User: The target is a putative archaeal nucleotidyltransferase: MNASGSKISLADERRERAVEEFVKRATQRYGNRIRSVTLFGSVARGAAGEESEIDILVVIDEEDFRLRRKLIGLSFDILLETGGDLSVKVLSDRDFQARKTHSFLRNVLAEGAKLA

The starting nanobody, numbered sequentially along its chain, is: QVQLVETGGGLVQPGGSLRLSCTASGFDIVIYNMNWVRQAPGKGLEWLSGIEPAEGKTYYADSVKGRFTISRDNAKNTLYLQMNSLQPDDTAVYFCAKAPLSYWEFGNIGGLSIWGQGTQVTVSS

Predicted structure:
């Protein structure tokens, strides 16, 4: 039964598939290095338009340029497979802790949804 | 291809217990707010309980708090509702439902995006 509140658009379906694939692959491949995955931005606020990107913050245990590039590269693979436009930002845990009271991360923590 | 399927309903005597299951296909329940909702005969939908992504903080409507427990098994991609101390007023069709990724406040039935077909629970002497 589809109750009165079922209102998922094709754009939202595409975005959900993209997020699911990102979290699954990132945690399967790099889970021991990942401290959190947080959805933020217009999608998290419920304000996304059809062309809105999907903002993801990944916090990793320590800075690693190669891991950062692999996580960003995963977003390109998922864009090609699903059409979902992930915008992945990666911070080390040290940078996250040092900056979490600053405006950007304060907003991410206030509005975001922790997915892993 | 996305689907929720509830099982475990049935006839139970007052004071009894049942455990409902809801198995998801086509998405991972661990990344969504997942919910139980019921509809008693001739009545509207009533939100009962929800569980947050990841760490799994749980929420309950006052009408079921203390008697019902929501949980999940991420490996089986299955949501559960343990119902104890059942009374005739608990007779209803029980649904599991997925909230969208966007902001969604627990208790807001209007915002739930994917629903199961429901399972009947009847509490009768």
């Amino acid at each position: 039964m589809n109750a009165s509140g079922s209102k998922i658009s094709l754009a939202d379906e595409r975005r959900e598939r993209a997020v699911e694939e990102f979290v699954k692959r990132a945690t399967q491949r790099y889970g021991n290095r990942i401290r959190s995955v947080t959805l933020f931005g217009s999608v998290a606020r419920g304000a996304a338009g059809e062309e809105s990107e999907i903002d993801i913050l990944v916090v990793i245990d320590e800075e690693d340029f190669r891991l950062r590039r692999k996580l960003i590269g995963l977003s390109f693979d998922i864009l090609l497979e699903t059409g979902g436009d992930l915008s992945v930002k990666v911070l080390s845990d040290r940078d996250f802790q040092a900056r979490k009271t600053h405006s950007f991360l304060r907003n991410v923590l206030a509005e975001g949804a922790k997915l892993a | 291809q996305v689907q929720l399927v509830e099982t475990g309903g049935g006839l139970v005597q007052p004071g009894g217990s049942l455990r409902l299951s809801c198995t998801a296909s086509g998405f991972d329940i661990v990344i969504y707010n997942m919910n139980w909702v019921r509809q008693a005969p001739g009545k509207g939908l009533e939100w009962l309980s929800g569980i947050e992504p990841a760490e799994g903080k749980t929420y309950y409507a006052d009408s079921v708090k203390g008697r019902f427990t929501i949980s999940r098994d991420n490996a089986k991609n299955t949501l559960y509702l343990q119902m104890n101390s059942l009374q005739p007023d608990d007779t209803a069709v029980y649904f599991c439902a997925k909230a969208p990724l966007s902001y969604w406040e627990f208790g807001n039935i209007g915002g739930l995006s994917i629903w199961g077909q429901g399972t009947q629970v009847t509490v009768s002497s």

Reply: Every structure and outcome here reflects a computed view of the interface, not an experiment.

User: What does leucine in place of the nanobody's Ile31 do? This CDR1 residue rests against target Glu20.

Reply: Predicted affinity is about the same, so the parent sequence, our running best, stays. Leucine also reaches target Val23, apparently too small a gain to matter.

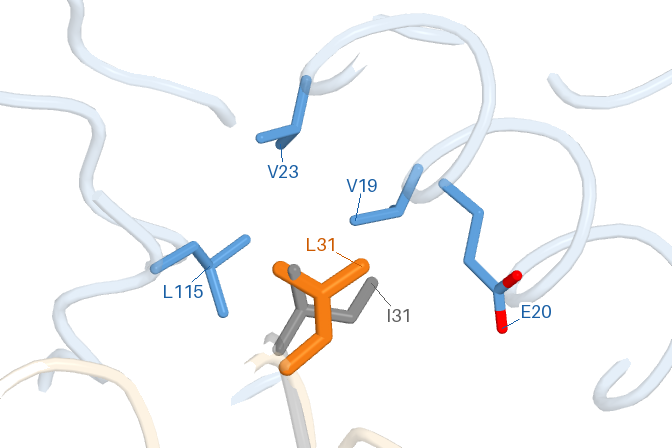
Leucine (orange) replaces Ile31 (gray) near target Glu20 and Val23 (blue). Only one of the repeated predictions is pictured each time, with dashes for its possible hydrogen bonds; the text counts only contacts that most of the models share.

User: And histidine in place of Leu101 in CDR3? Leucine contacts target Glu16 and Val19, with a backbone hydrogen bond to Glu16.

Reply: Predicted binding is far weaker, and the nanobody cannot be placed reliably. A polar ring probably suits the greasy surface around target Val19 poorly.

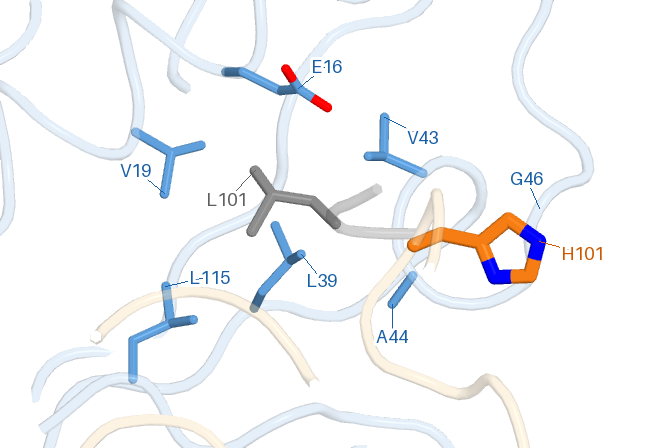
Histidine replaces Leu101 near target Glu16, Val19, Leu39 and Val43.

User: What about histidine, tyrosine and arginine in place of Gly26, Phe27 and Leu101? The first two graze target Glu20, while leucine meets Glu16 and Val19.

Reply: Predicted affinity falls sharply, leaving no dependable binding geometry. Putting a charge at leucine's nonpolar contact is a likely cause, though this variant cannot separate the swaps.

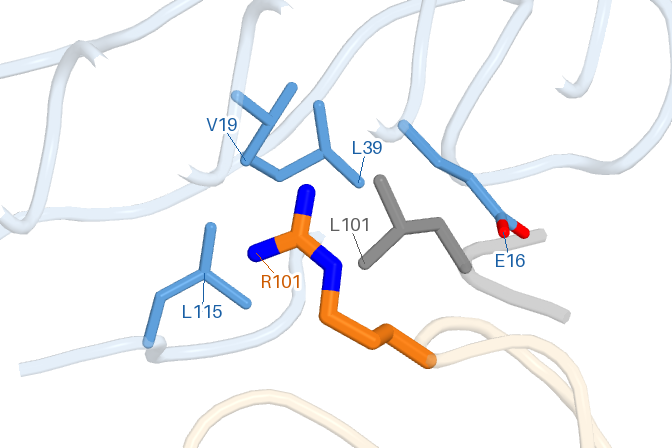
Arginine replaces Leu101, overlaid on the parent's pose, near target Glu16 and Val19.

User: Valine in place of Ala54, which sits in CDR2 against target Ala116?

Reply: This is expected to reduce affinity greatly. No convincing complex emerges, perhaps because a branched side chain needs more room than alanine's methyl group.

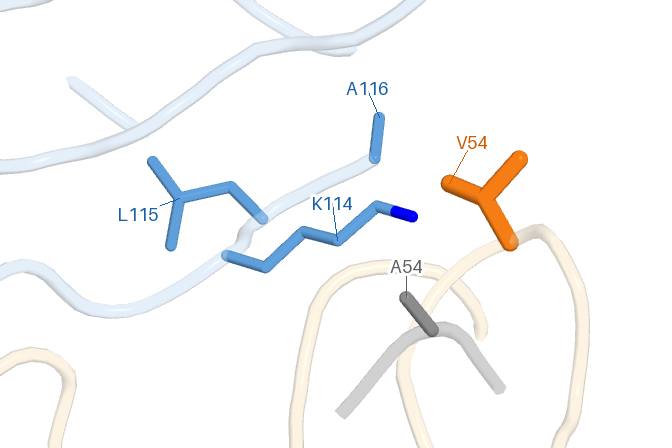
Valine replaces Ala54 near target Lys114, Leu115 and Ala116.

User: Glutamate in place of Val30, with tyrosine in place of Leu101? Valine brushes target Leu115, and leucine lies against Glu16 and Val19.

Reply: Predicted binding is much weaker, and the placement is uncertain. Tyrosine may be too bulky, or glutamate too polar beside target Leu115.

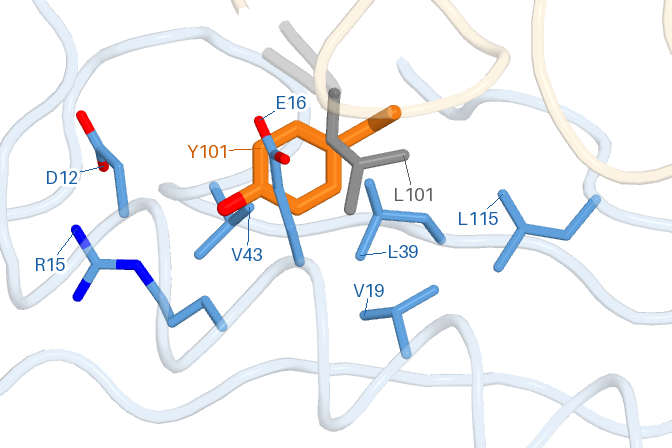
Tyrosine replaces Leu101 near target Arg15, Glu16 and Val19.

User: In CDR2, serine in place of Pro53 and arginine in place of Glu55? Proline skims target Lys114, and glutamate forms a salt bridge with it.

Reply: Predicted affinity falls steeply, with no trustworthy structure to inspect. Arginine could repel the lysine, and losing proline could loosen the loop.

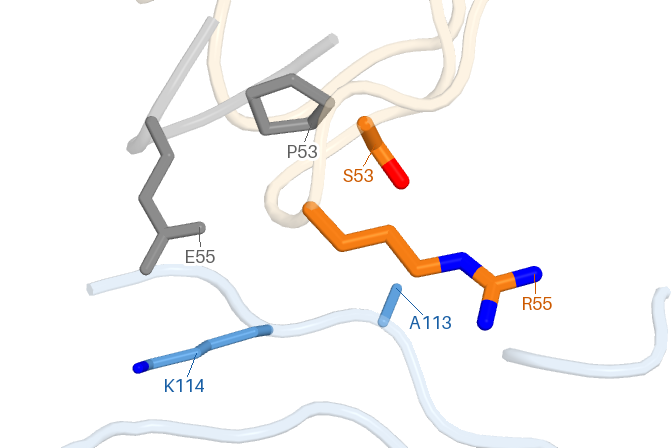
Serine and arginine replace Pro53 and Glu55 near target Ala113 and Lys114.

User: Suppose aspartate goes in place of that bridging Glu55, with tyrosine and asparagine in place of Gly110 and Gly111 in CDR3? Gly110 has no lasting contact, and Gly111 grazes target Gly5.

Reply: Predicted binding is essentially unchanged, so the parent sequence stays. Aspartate lies against target Lys114 and keeps the bridge, probably because the charge is preserved. Tyr110 brushes target Met1, Asn111 makes no stable contact, and the nanobody's Ala54 gains target Leu115.

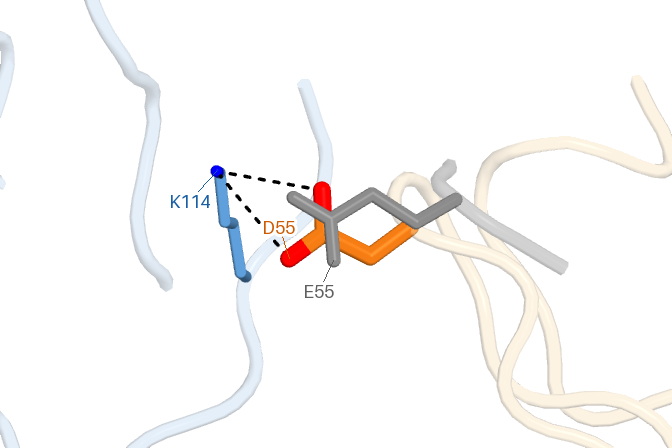
Aspartate replaces Glu55 beside target Lys114.

User: Glutamine in place of Tyr32? This CDR1 tyrosine presses on target Glu16 and Glu20 and hydrogen-bonds to Glu20.

Reply: Predicted binding is far weaker, and the modelled complex becomes unreliable. Glutamine can also form hydrogen bonds, so the ring's breadth and reach probably matter.

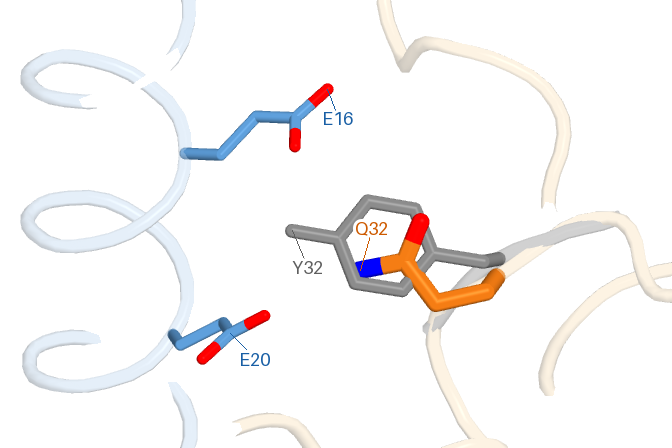
Glutamine replaces Tyr32, overlaid on the parent's pose, near target Glu16 and Glu20.

User: Phenylalanine in place of Ile31, which leans on target Glu20?

Reply: Predicted affinity rises, and this becomes the parent sequence. The ring spans Glu20, Val23 and Lys24 on the target helix, plausibly covering it better than isoleucine or leucine. The nanobody's Asp28 gains a salt bridge to target Lys24 and a backbone hydrogen bond to Glu20, although that brings two negative charges close.

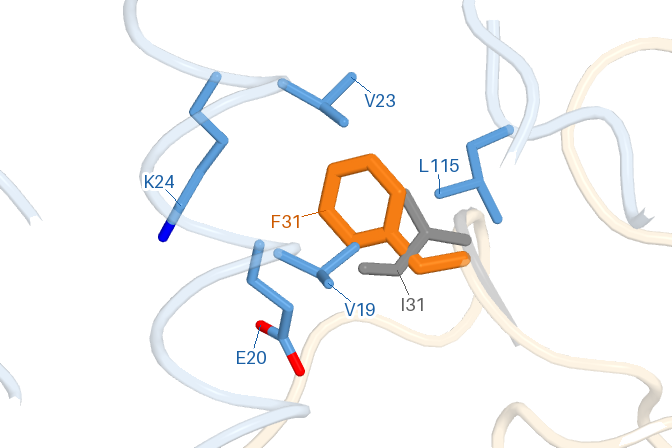
Phenylalanine replaces Ile31 near target Glu20, Val23 and Lys24.

User: Arginine in place of Pro100, a CDR3 residue that just reaches target Glu16?

Reply: The swap is expected to reduce affinity. Arginine only skims target Asp12 and Glu16, while the nanobody's Tyr103 gains target Glu111. These contacts don't explain the loss; proline may help shape the loop.

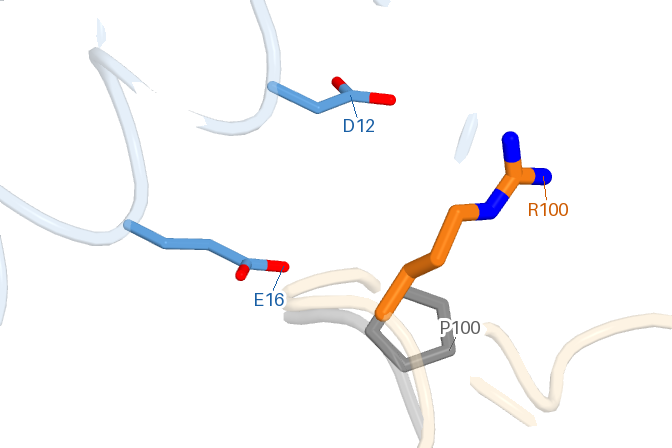
Arginine replaces Pro100 near target Asp12 and Glu16.

User: Leucine in place of Phe31 and asparagine in place of Tyr32? Together the rings cover target Glu16, Glu20, Val23 and Lys24.

Reply: Predicted affinity falls a long way, and no clear arrangement emerges. Leucine probably gives back phenylalanine's gain, while asparagine may share glutamine's shortcomings at 32.

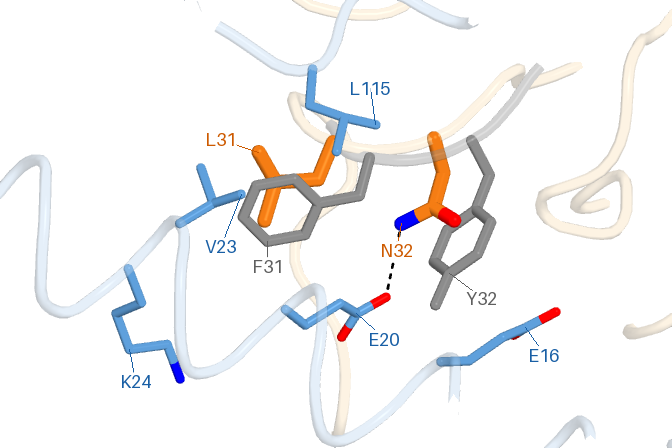
Leucine and asparagine replace Phe31 and Tyr32 near target Glu16, Glu20, Val23 and Lys24.

User: How about serine, glycine and tyrosine in place of Asn33, Ser102 and Ser113? Asn33 has no lasting contact, Ser102 brushes target Val43 through Gly46, and Ser113 shares a backbone hydrogen bond with target Lys7.

Reply: Predicted binding is stronger, and all three swaps enter the parent sequence. Tyr113 rests on target Ile8 and hydrogen-bonds to Glu16. Gly102 grazes target Leu39, Val43, Ala44 and Ala113, while Ser33 stays uninvolved. The nanobody's Trp115 gains target Met1, and its Ile114 loses target Ser6. Tyrosine's reach may help, but its contribution isn't isolated.

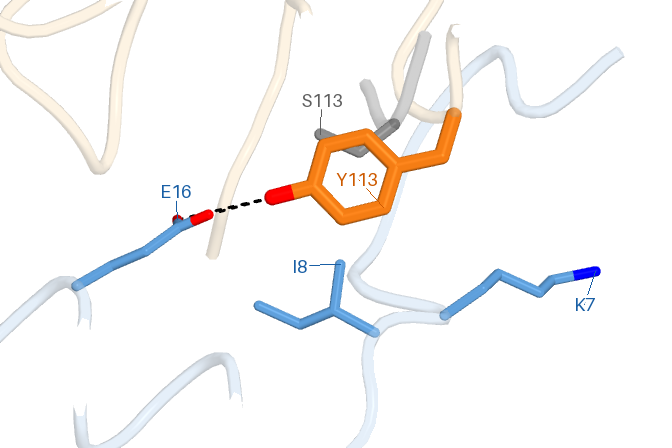
Tyrosine replaces Ser113 near target Lys7, Ile8 and Glu16.

User: Asparagine back in place of Ser33, with methionine in place of Trp104 in CDR3? Neither current residue consistently touches the target.

Reply: The pair is expected to enhance affinity and is carried forward. Met104 meets target Ala113. The nanobody's Leu101 and Ile114 gain target Val43 and Ile8, respectively, while its Tyr103 loses a backbone hydrogen bond to target Ala44. Flexible methionine may let the loop settle closer, though either swap could contribute.

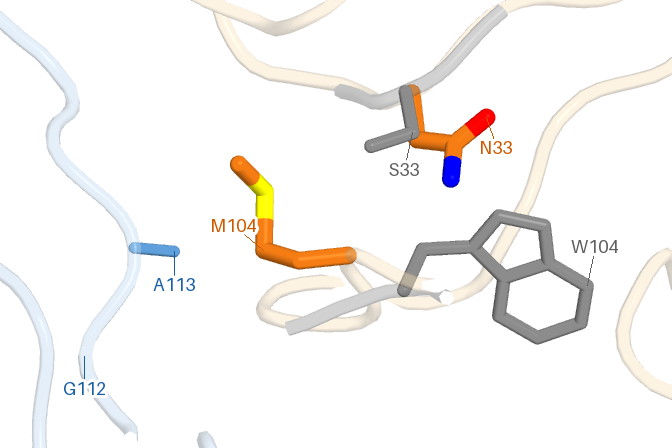
Methionine and asparagine replace Trp104 and Ser33, shown with target Gly112 and Ala113.

User: Tyrosine, arginine and threonine in place of Phe27, Leu101 and Gly102? Leucine now contacts target Glu16, Val19, Leu39 and Val43. Phe27 skims target Glu20, and Gly102 skims target Leu39, Ala44 and Ala113.

Reply: Predicted binding is much weaker, with no credible placement. Arginine probably disrupts the hydrophobic contact, and threonine may crowd the loop.

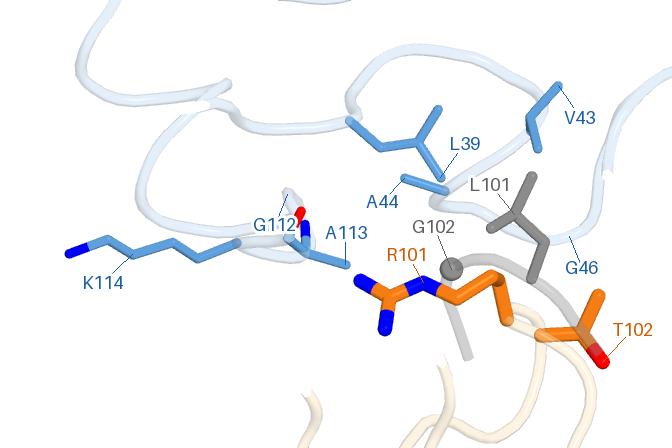
Arginine and threonine replace Leu101 and Gly102, overlaid on the parent's pose, near target Leu39, Val43 and Ala44.

User: And arginine in place of Leu101 alone, starting from those same contacts?

Reply: Predicted affinity falls sharply, and the binding geometry is again unresolved. This swap is enough by itself. With the histidine and tyrosine variants, it suggests that the site prefers a compact aliphatic side chain.

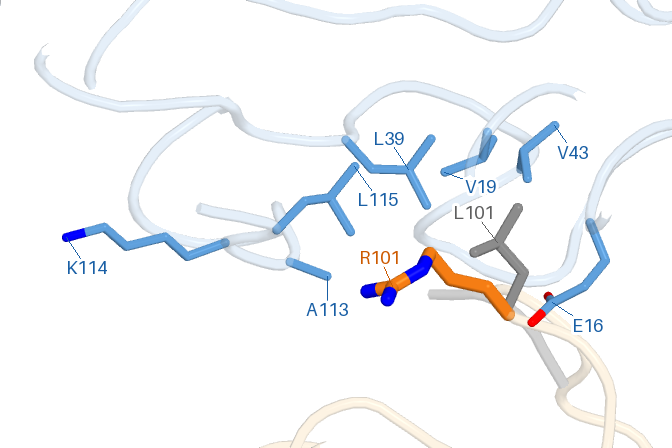
Arginine replaces Leu101 near target Glu16, Val19, Leu39 and Val43.

User: Glutamine in place of Glu55, which lies against target Lys114 and forms a salt bridge with it?

Reply: Predicted affinity holds about level, so the parent sequence stays. Glutamine keeps the contact without the bridge, suggesting that the negative charge adds little.

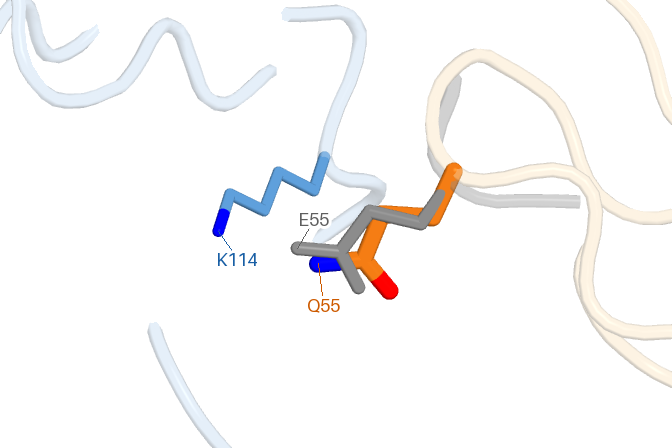
Glutamine replaces Glu55 beside target Lys114.

User: Which variant is best overall, and what does this target want?

Reply: The best carries Phe31, Gly102, Met104 and Tyr113: QVQLVETGGGLVQPGGSLRLSCTASGFDIVFYNMNWVRQAPGKGLEWLSGIEPAEGKTYYADSVKGRFTISRDNAKNTLYLQMNSLQPDDTAVYFCAKAPLGYMEFGNIGGLYIWGQGTQVTVSS

Its predicted binding is far stronger than the starting nanobody's, with moderate confidence in the modelled interface.

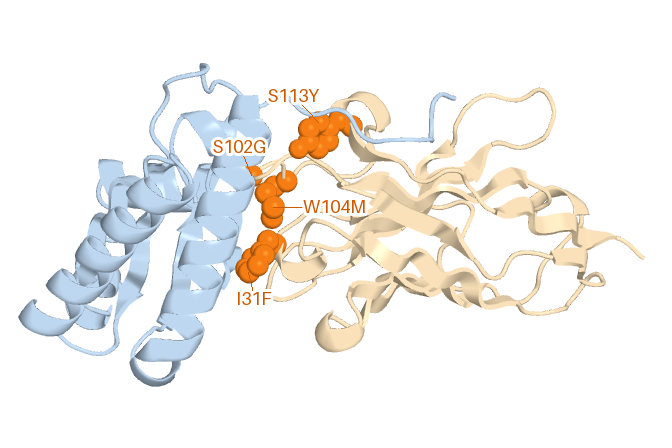
The final complex shows the target in pale blue, the nanobody in pale orange and side chains that differ from the start as orange spheres.

The predictions favor a nanobody with leucine at 101 against target Val19, Leu39 and Val43, and aromatic rings at 31 and 32 along the target helix from Glu16 to Lys24. Around these, the nanobody's Lys98 and Tyr113 make polar contacts with target Glu16, and its Asp28 pairs with target Lys24. Gly102, Met104 and Tyr113 are favored in the nanobody, but only as parts of combined swaps. Its position 54 appears to need a small side chain, while 55 accepts glutamate, aspartate or glutamine.

The predictions disfavor charged or aromatic residues at nanobody position 101, amides at 32, valine at 54, arginine at 100, and serine at 53 combined with arginine at 55.